# Mutating a minibinder against regucalcin

The target is regucalcin from Cherax quadricarinatus.

Target sequence: MPDGMTIDIDGNLWVACFFGRQVICVDPKEAKVIRKIAIPSKNVTSVCWGGKDYSTLYVTSGALMTTPEERAAYPSSGGTFAVTGLGTKGTPPVNYKVNLDKLK

Starting binder sequence: ARIYLLDGDGGARPVEVPSEDDEDEFRVARLFERAVRAFLAGGRPEERARFFVDVRNRVLDRTSDPEDRAILARVFAQIYRRLLRYFRSQ

Predicted starting complex, target first:
């Protein structure tokens, strides 16, 4: 199932900003946005980690609720994107990382 | 960071992001930021829920197309569920 939010190994939250053309990274302890990654699609719908060592952030987008003008401006709307070079990564789908004291 | 558009056959091509300095187009992104930050700043569980729901409702109320509203409602529900799961593990 696509998910609007995922977590990296540093405990930071990565959130799909629907209608916002971006994914944001949030430090949950400070409640601060510490990164924004622009995505060339209006409707950013889900994020998940994958690829080698789970270091690639896969981002899905939707073409629903877009006008022809918006599709001309963002021709990749509805596409799936891979974002690399983030300097962080996710974890495998096993939950052993959730038992770390940082996450309680 | 590098961004690639995936095709359905395992291929990927790099993409450039068009100009994104349109304030109207970033207004909704800021509402999502506010919702997540409001949840994280609430302190108590009921405050977190209330803050998040208030922002969600503002976004849904500004969305007249019923299909758009249904998609937004699912996105907000997924984000909310993940935030709850995160704080239960604290």
């Amino acid at each position: 199932m696509p998910d609007g939010m995922t977590i990296d190994i540093d405990g930071n939250l990565w959130v799909a900003c629907f209608f916002g053309r971006q994914v944001i990274c949030v430090d949950p302890k400070e409640a601060k946005v510490i990164r924004k990654i622009a995505i060339p699609s209006k409707n950013v719908t889900s994020v998940c980690w994958g690829g080698k060592d789970y270091s690639t952030l896969y981002v899905t987008s939707g073409a629903l609720m877009t006008t022809p003008e918006e599709r001309a401006a963002y021709p990749s709307s509805g596409g799936t994107f891979a974002v690399t070079g983030l300097g962080t990564k996710g974890t495998p789908p096993v939950n052993y990382k959730v038992n770390l004291d940082k996450l309680k | 960071a590098r961004i690639y558009l995936l095709d359905g056959d395992g291929g990927a091509r790099p993409v450039e992001v068009p100009s994104e300095d349109d304030e109207d187009e970033f207004r909704v992104a800021r509402l999502f930021e506010r919702a997540v930050r409001a949840f994280l700043a609430g302190g108590r569980p009921e405050e977190r829920a209330r803050f998040f729901v208030d922002v969600r409702n503002r976004v849904l109320d500004r969305t007249s197309d019923p299909e758009d509203r249904a998609i937004l409602a699912r996105v907000f529900a997924q984000i909310y569920r993940r935030l709850l799961r995160y704080f239960r593990s604290q």

Every structure and binding effect described here was predicted by computation, and none was measured.

Round 1. Glu25→Ala, in the binder's first helix, was predicted to strengthen binding. The glutamate had formed a salt bridge with target Arg21, whereas alanine simply rested against Gly20 and Arg21. Binder Pro18 also reached target Arg21 and Ile39, and binder Tyr86 met target Leu13. A close fit against this loop may have been worth more than the charge pair. The mutant became the baseline.

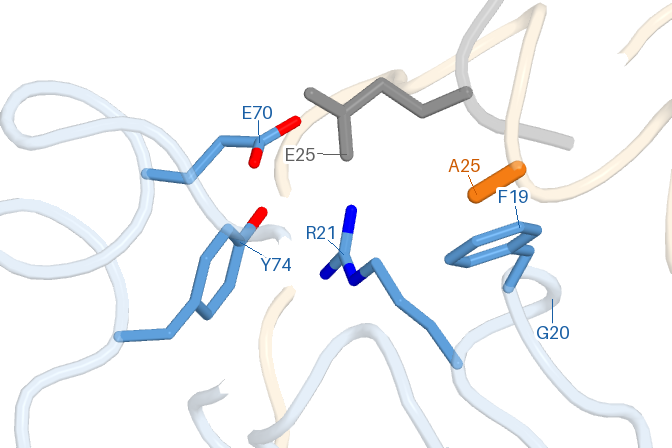
Glu25→Ala near target Gly20 and Arg21, with the old side chain in gray, the new one in orange and target residues in blue. These views use one predicted model apiece and draw its polar contacts as dashes; the description keeps to bonds found in a majority of the models.

Round 2. With Ala29→Leu + Asp68→Glu, predicted binding was weaker. In the first helix, leucine kept alanine's contacts with target Cys17 and Gln22 and added Lys36. In the third, glutamate lost aspartate's hold on target Met65. Binder Arg37 also lost its hydrogen bond to the backbone of target Ala31. Either mutation could have been responsible, and both were dropped.

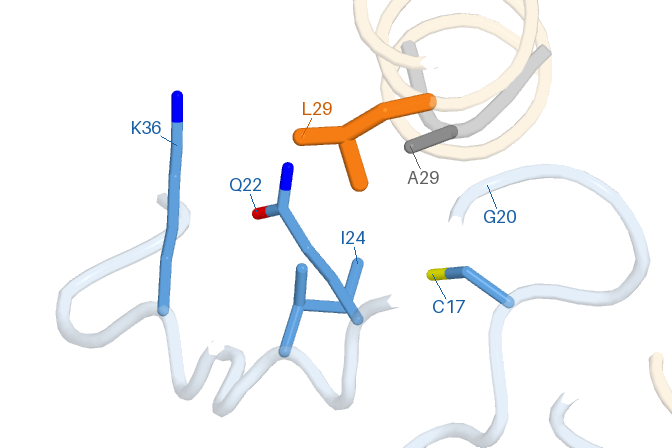
Ala29→Leu with target Cys17, Gln22 and Lys36.

Round 3. Ile3→Glu, in the binder's first strand, was expected to reduce affinity. Isoleucine had lain against target Phe81 and Val83, while glutamate found no stable partner. A charged group probably suited this hydrophobic patch poorly, and isoleucine stayed.

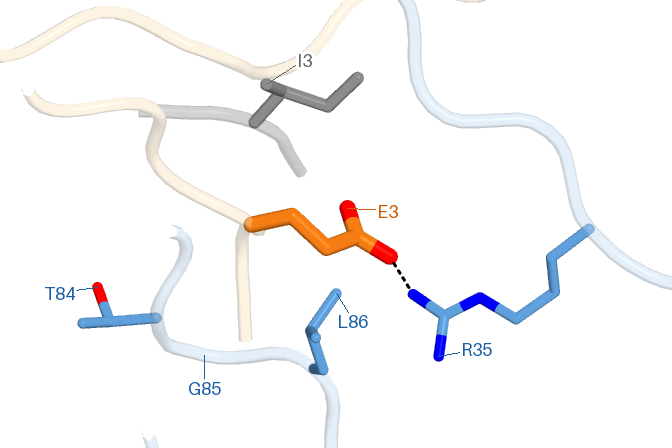
Ile3→Glu near target Thr84, Gly85 and Leu86, with the old binder overlaid on the new pose.

Round 4. Phe32→Lys was predicted to bind far more weakly. The phenylalanine had extended from the first helix onto target Cys17 and Phe18. With lysine, the binder could not be placed reliably at all, which suggested that this nonpolar site resisted burying a charge. The mutation was discarded.

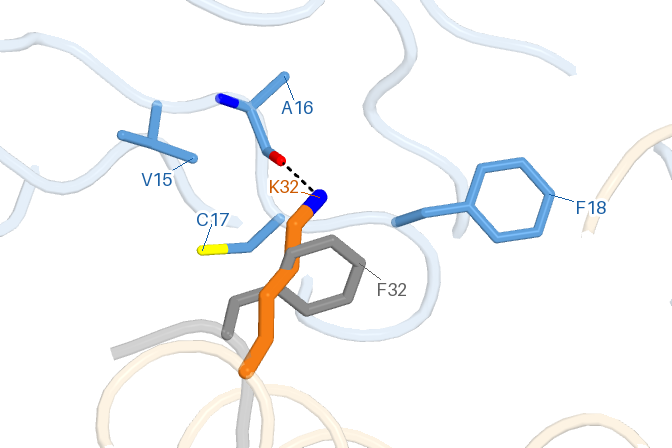
Phe32→Lys beside target Val15, Cys17 and Phe18.

Round 5. Phe26→Leu left predicted binding essentially unchanged. This first-helix phenylalanine had only grazed target Gly20 and Gln22, and leucine just brushed Gln22. The ring seemed to contribute little, and the baseline stood.

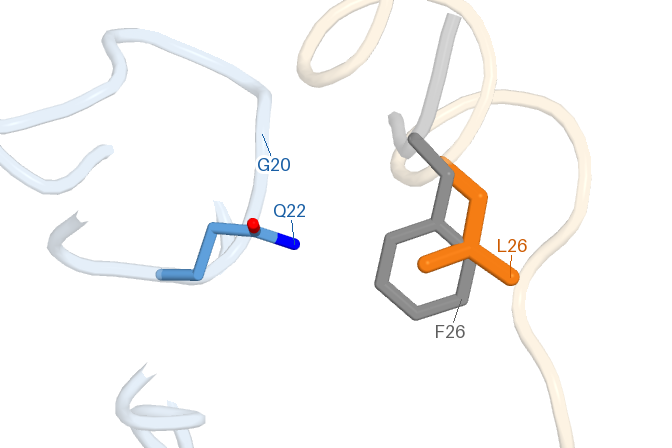
Phe26→Leu next to target Gly20 and Gln22.

Round 6. Ala1→Pro + Phe26→Asp outperformed the baseline in silico. At the binder's N-terminus, proline settled against target Leu86, which alanine had only skimmed. Aspartate replaced the loosely engaged ring and formed a salt bridge with target Arg21. Nearby, binder Glu33 paired with target Lys36. Better packing and charge matching were both plausible causes, and the two mutations were carried forward together.

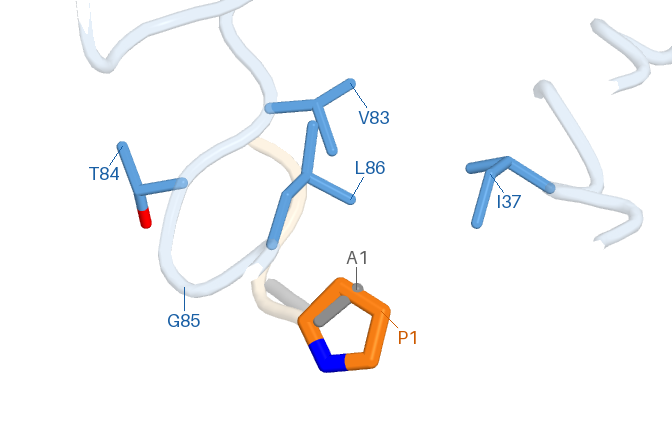
Ala1→Pro near target Val83, Thr84 and Leu86.

Round 7. Phe32→Trp made little difference to predicted affinity. Tryptophan kept the contacts with target Cys17 and Phe18, reached Val15 and hydrogen-bonded to the Phe18 backbone. However, binder Ile3 lost touch with target Pro40, and binder Ala25 with target Gly20. The site apparently had room for a larger ring without rewarding it, so phenylalanine remained.

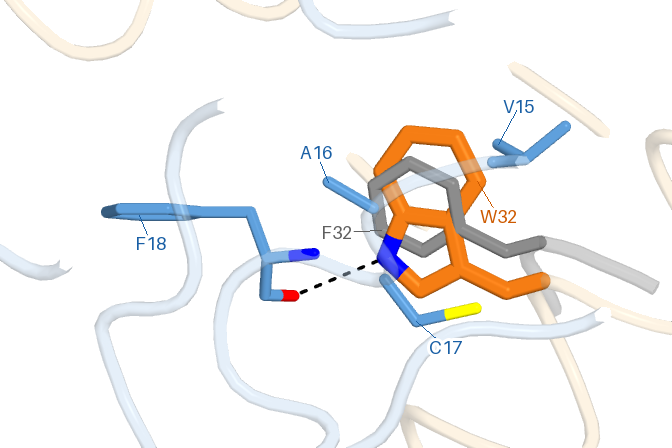
Phe32→Trp against target Val15, Cys17 and Phe18.

Round 8. Val15→Trp + Ala25→Ser was predicted to weaken binding. In a binder loop, tryptophan kept valine's contact with target Pro40 but traded Phe81 for Ser76. Serine made a backbone hydrogen bond with target Gln22, giving up alanine's packing on Gly20, Arg21 and Lys42. Either loss of packing might have mattered, and neither mutation was kept.

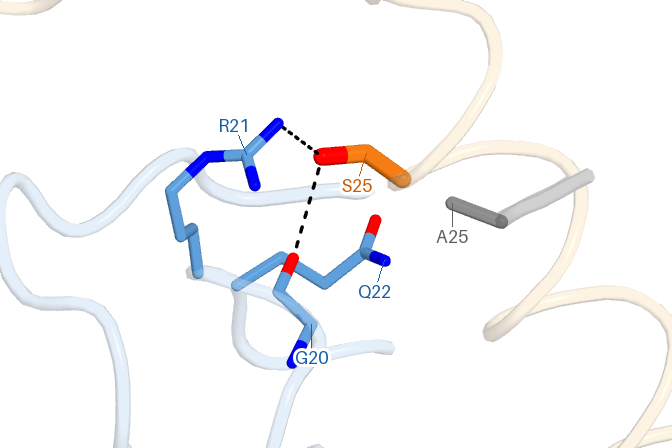
Ala25→Ser by target Gly20, Arg21 and Gln22, with the old binder overlaid on the new pose.

Round 9. Tyr4→Phe was neutral for predicted binding. Both residues joined the binder's first strand to target Ala82 through a backbone hydrogen bond, which did not involve the tyrosine hydroxyl. The baseline kept its tyrosine.

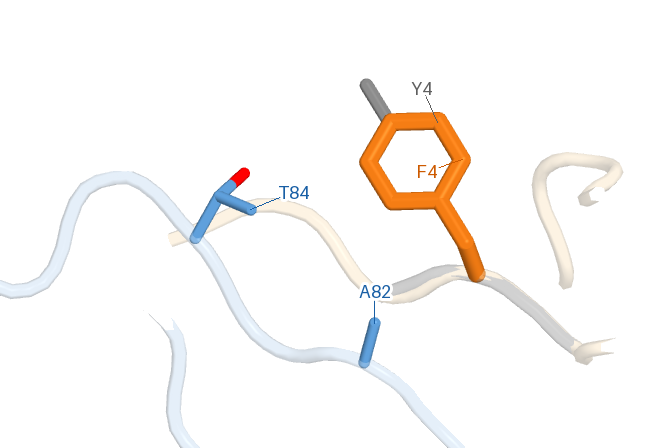
Tyr4→Phe alongside target Ala82 and Thr84.

Round 10. Glu33→Pro was expected to reduce affinity sharply. Proline touched target Ala31 and Val33 but could not replace glutamate's salt bridge with Lys36, and binder Ala29 came away from target Gln22. Lacking a backbone NH, proline may also have distorted the first helix. Glutamate was retained.

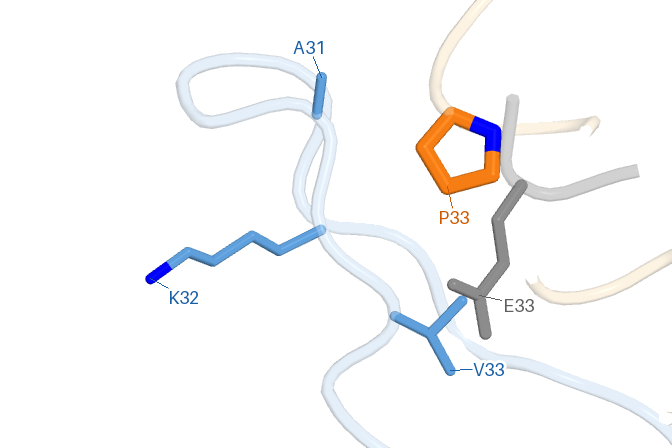
Glu33→Pro near target Ala31, Lys32 and Val33, with the old binder overlaid on the new pose.

Round 11. Phe32→Met + Leu72→Lys performed about as well as the baseline in silico. Methionine kept target Cys17 and exchanged Phe18 for Val15 and Ile24. In the third helix, lysine abandoned leucine's contacts with target Phe18 and Met65. The binder shifted, and its Asp22 and Asp26 formed salt bridges with target Arg21 and Lys36, respectively, perhaps offsetting the losses. Position 32 seemed to tolerate a nonaromatic hydrophobic residue, at least in this pairing. Neither mutation was adopted.

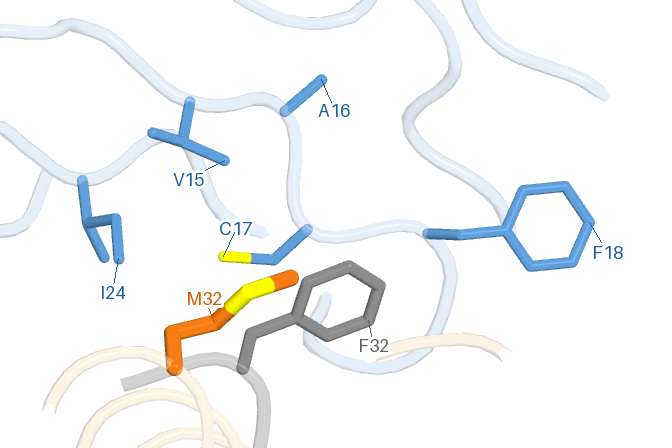
Phe32→Met among target Val15, Cys17, Phe18 and Ile24.

Round 12. Ala29→Ile underperformed in silico. Like alanine, isoleucine touched target Gln22. Binder Asp22 gained a salt bridge with target Arg21 but lost its links to Lys42 and Tyr74, and binder Glu20 lost a backbone hydrogen bond with Arg21. Extra bulk may have displaced the loop preceding the helix, a reading consistent with the leucine in round 2. Alanine stayed.

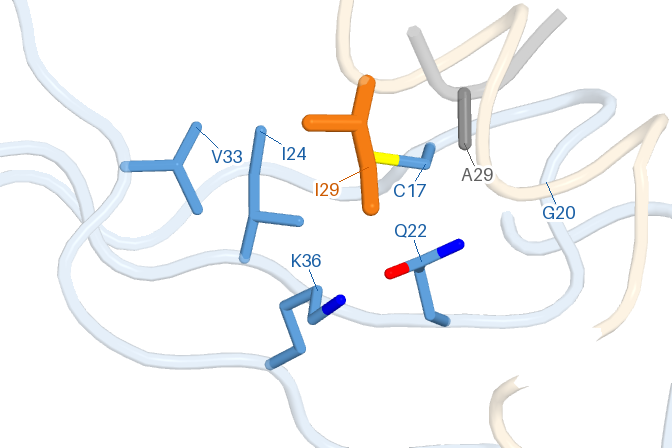
Ala29→Ile with target Cys17, Gln22 and Ile24.

Round 13. Predicted binding was weaker with Leu6→Val + Arg85→His. Valine preserved the first strand's packing on target Tyr58 and Thr80 and its backbone bond to Thr80, and added Ala82. In the third helix, histidine lost arginine's faint contact with target Asp3. Binder Pro18 also left target Pro40 and Tyr74. These changes offered no clear explanation, and the pair was set aside.

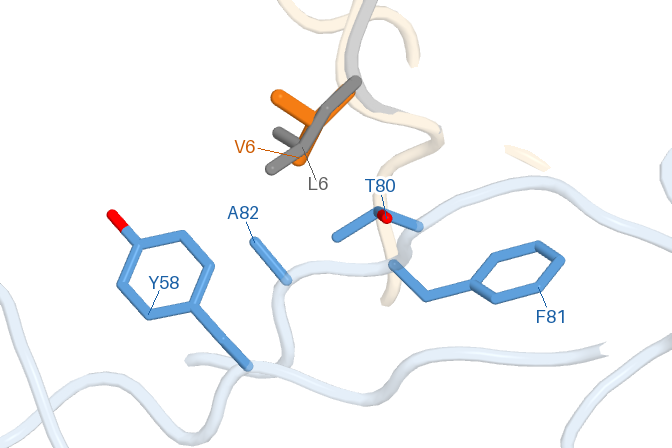
Leu6→Val beside target Tyr58, Thr80 and Ala82.

Round 14. Ile3→Asp + Arg13→Lys was predicted to weaken binding greatly. Aspartate gave up isoleucine's packing on target Pro40, Phe81 and Val83 and only brushed Thr80. In the second strand, lysine lost arginine's marginal contact with target Ser76. The binder moved, with its Arg2 losing the backbone bond to target Thr84 and its Leu6 gaining one to Ala82, as if the strand had slipped. Round 3 made the charge at position 3 the likelier cause, though it was not isolated here. Both mutations were rejected.

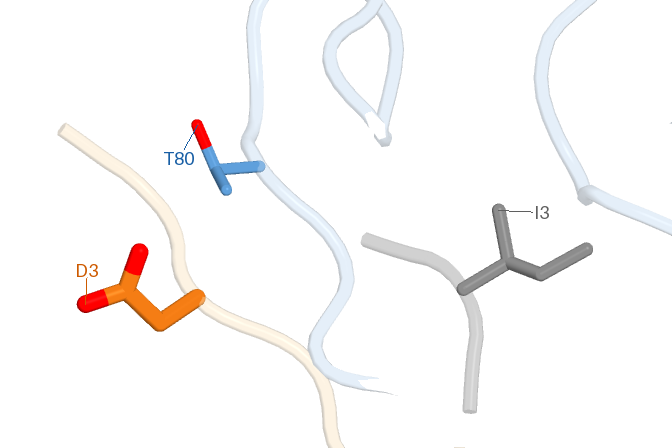
Ile3→Asp near target Thr80, with the old binder overlaid on the new pose.

Round 15. Arg2→Tyr + Tyr4→Phe was expected to enhance affinity. Both first-strand positions kept their backbone hydrogen bonds, to target Thr84 and Ala82 respectively, while binder Ile3 lost contact with target Pro40. Since Tyr4→Phe alone had been neutral, the gain probably came from Tyr2 or from the combination. The contacts did not reveal why, although tyrosine is generally well suited to strands. The pair entered the baseline.

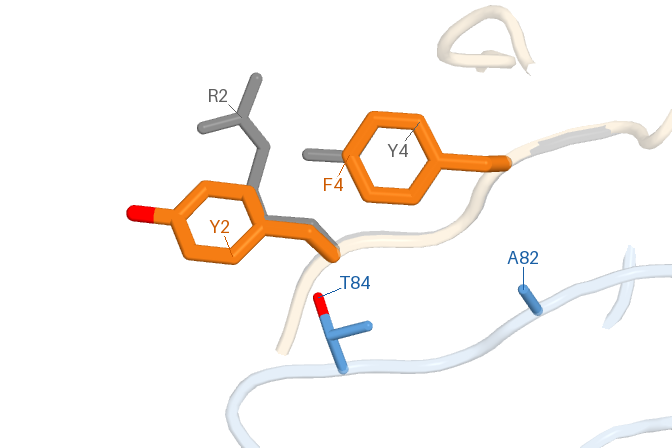
Arg2→Tyr + Tyr4→Phe along target Ala82 and Thr84.

Round 16. Asp68→Gln was predicted to bind more tightly. Both side chains lay against target Phe19 and Met65, and binder Ile71, also in the third helix, now reached Phe19. A neutral amide was probably easier to accommodate than a carboxylate beside these hydrophobic residues. The mutation was kept.

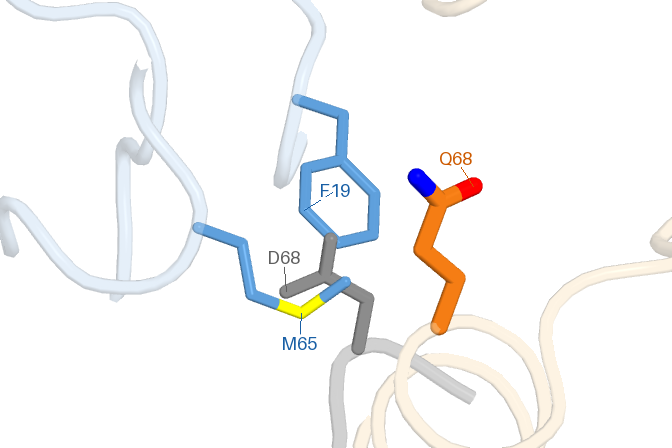
Asp68→Gln against target Phe19 and Met65, with the old binder overlaid on the new pose.

The best design overall carried Ala1→Pro + Arg2→Tyr + Tyr4→Phe + Glu25→Ala + Phe26→Asp + Asp68→Gln. It far outperformed the starting binder in silico, and its interface was predicted with confidence.

Final binder sequence: PYIFLLDGDGGARPVEVPSEDDEDADRVARLFERAVRAFLAGGRPEERARFFVDVRNRVLDRTSDPEQRAILARVFAQIYRRLLRYFRSQ

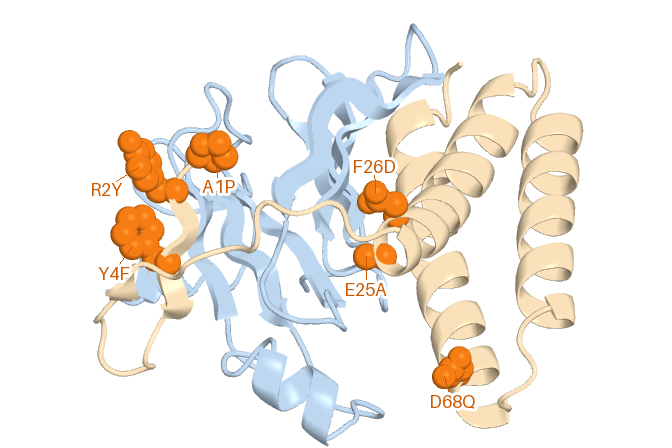
The final complex, with the target in pale blue, the binder in pale orange and side chains that differ from the start as orange spheres.

For this target, the predictions favored a binder strand paired through the backbone of positions 2, 4 and 6 with target Thr84, Ala82 and Thr80. They favored Tyr2 together with Phe4, and a hydrophobic residue at position 3 to cover target Phe81 and Val83.

In the binder's first helix, the models preferred a sizeable nonpolar side chain at 32 against target Cys17 and Phe18, and small alanines at 25 and 29. Acidic residues at 22, 26 and 33 could pair with target Arg21 or Lys36, though the partners varied between models, and Asp26 was favored only as tested, together with Pro1. In the third helix, neutral Gln68 was preferred beside target Phe19 and Met65. Binder Ile71, Val75, Leu83, Tyr86 and Phe87 supplied further packing around target Phe18, Met5 and Leu13, but were never varied.

The predictions argued against an acidic residue at binder position 3, lysine at 32, proline at 33 and, more tentatively, added bulk at 29.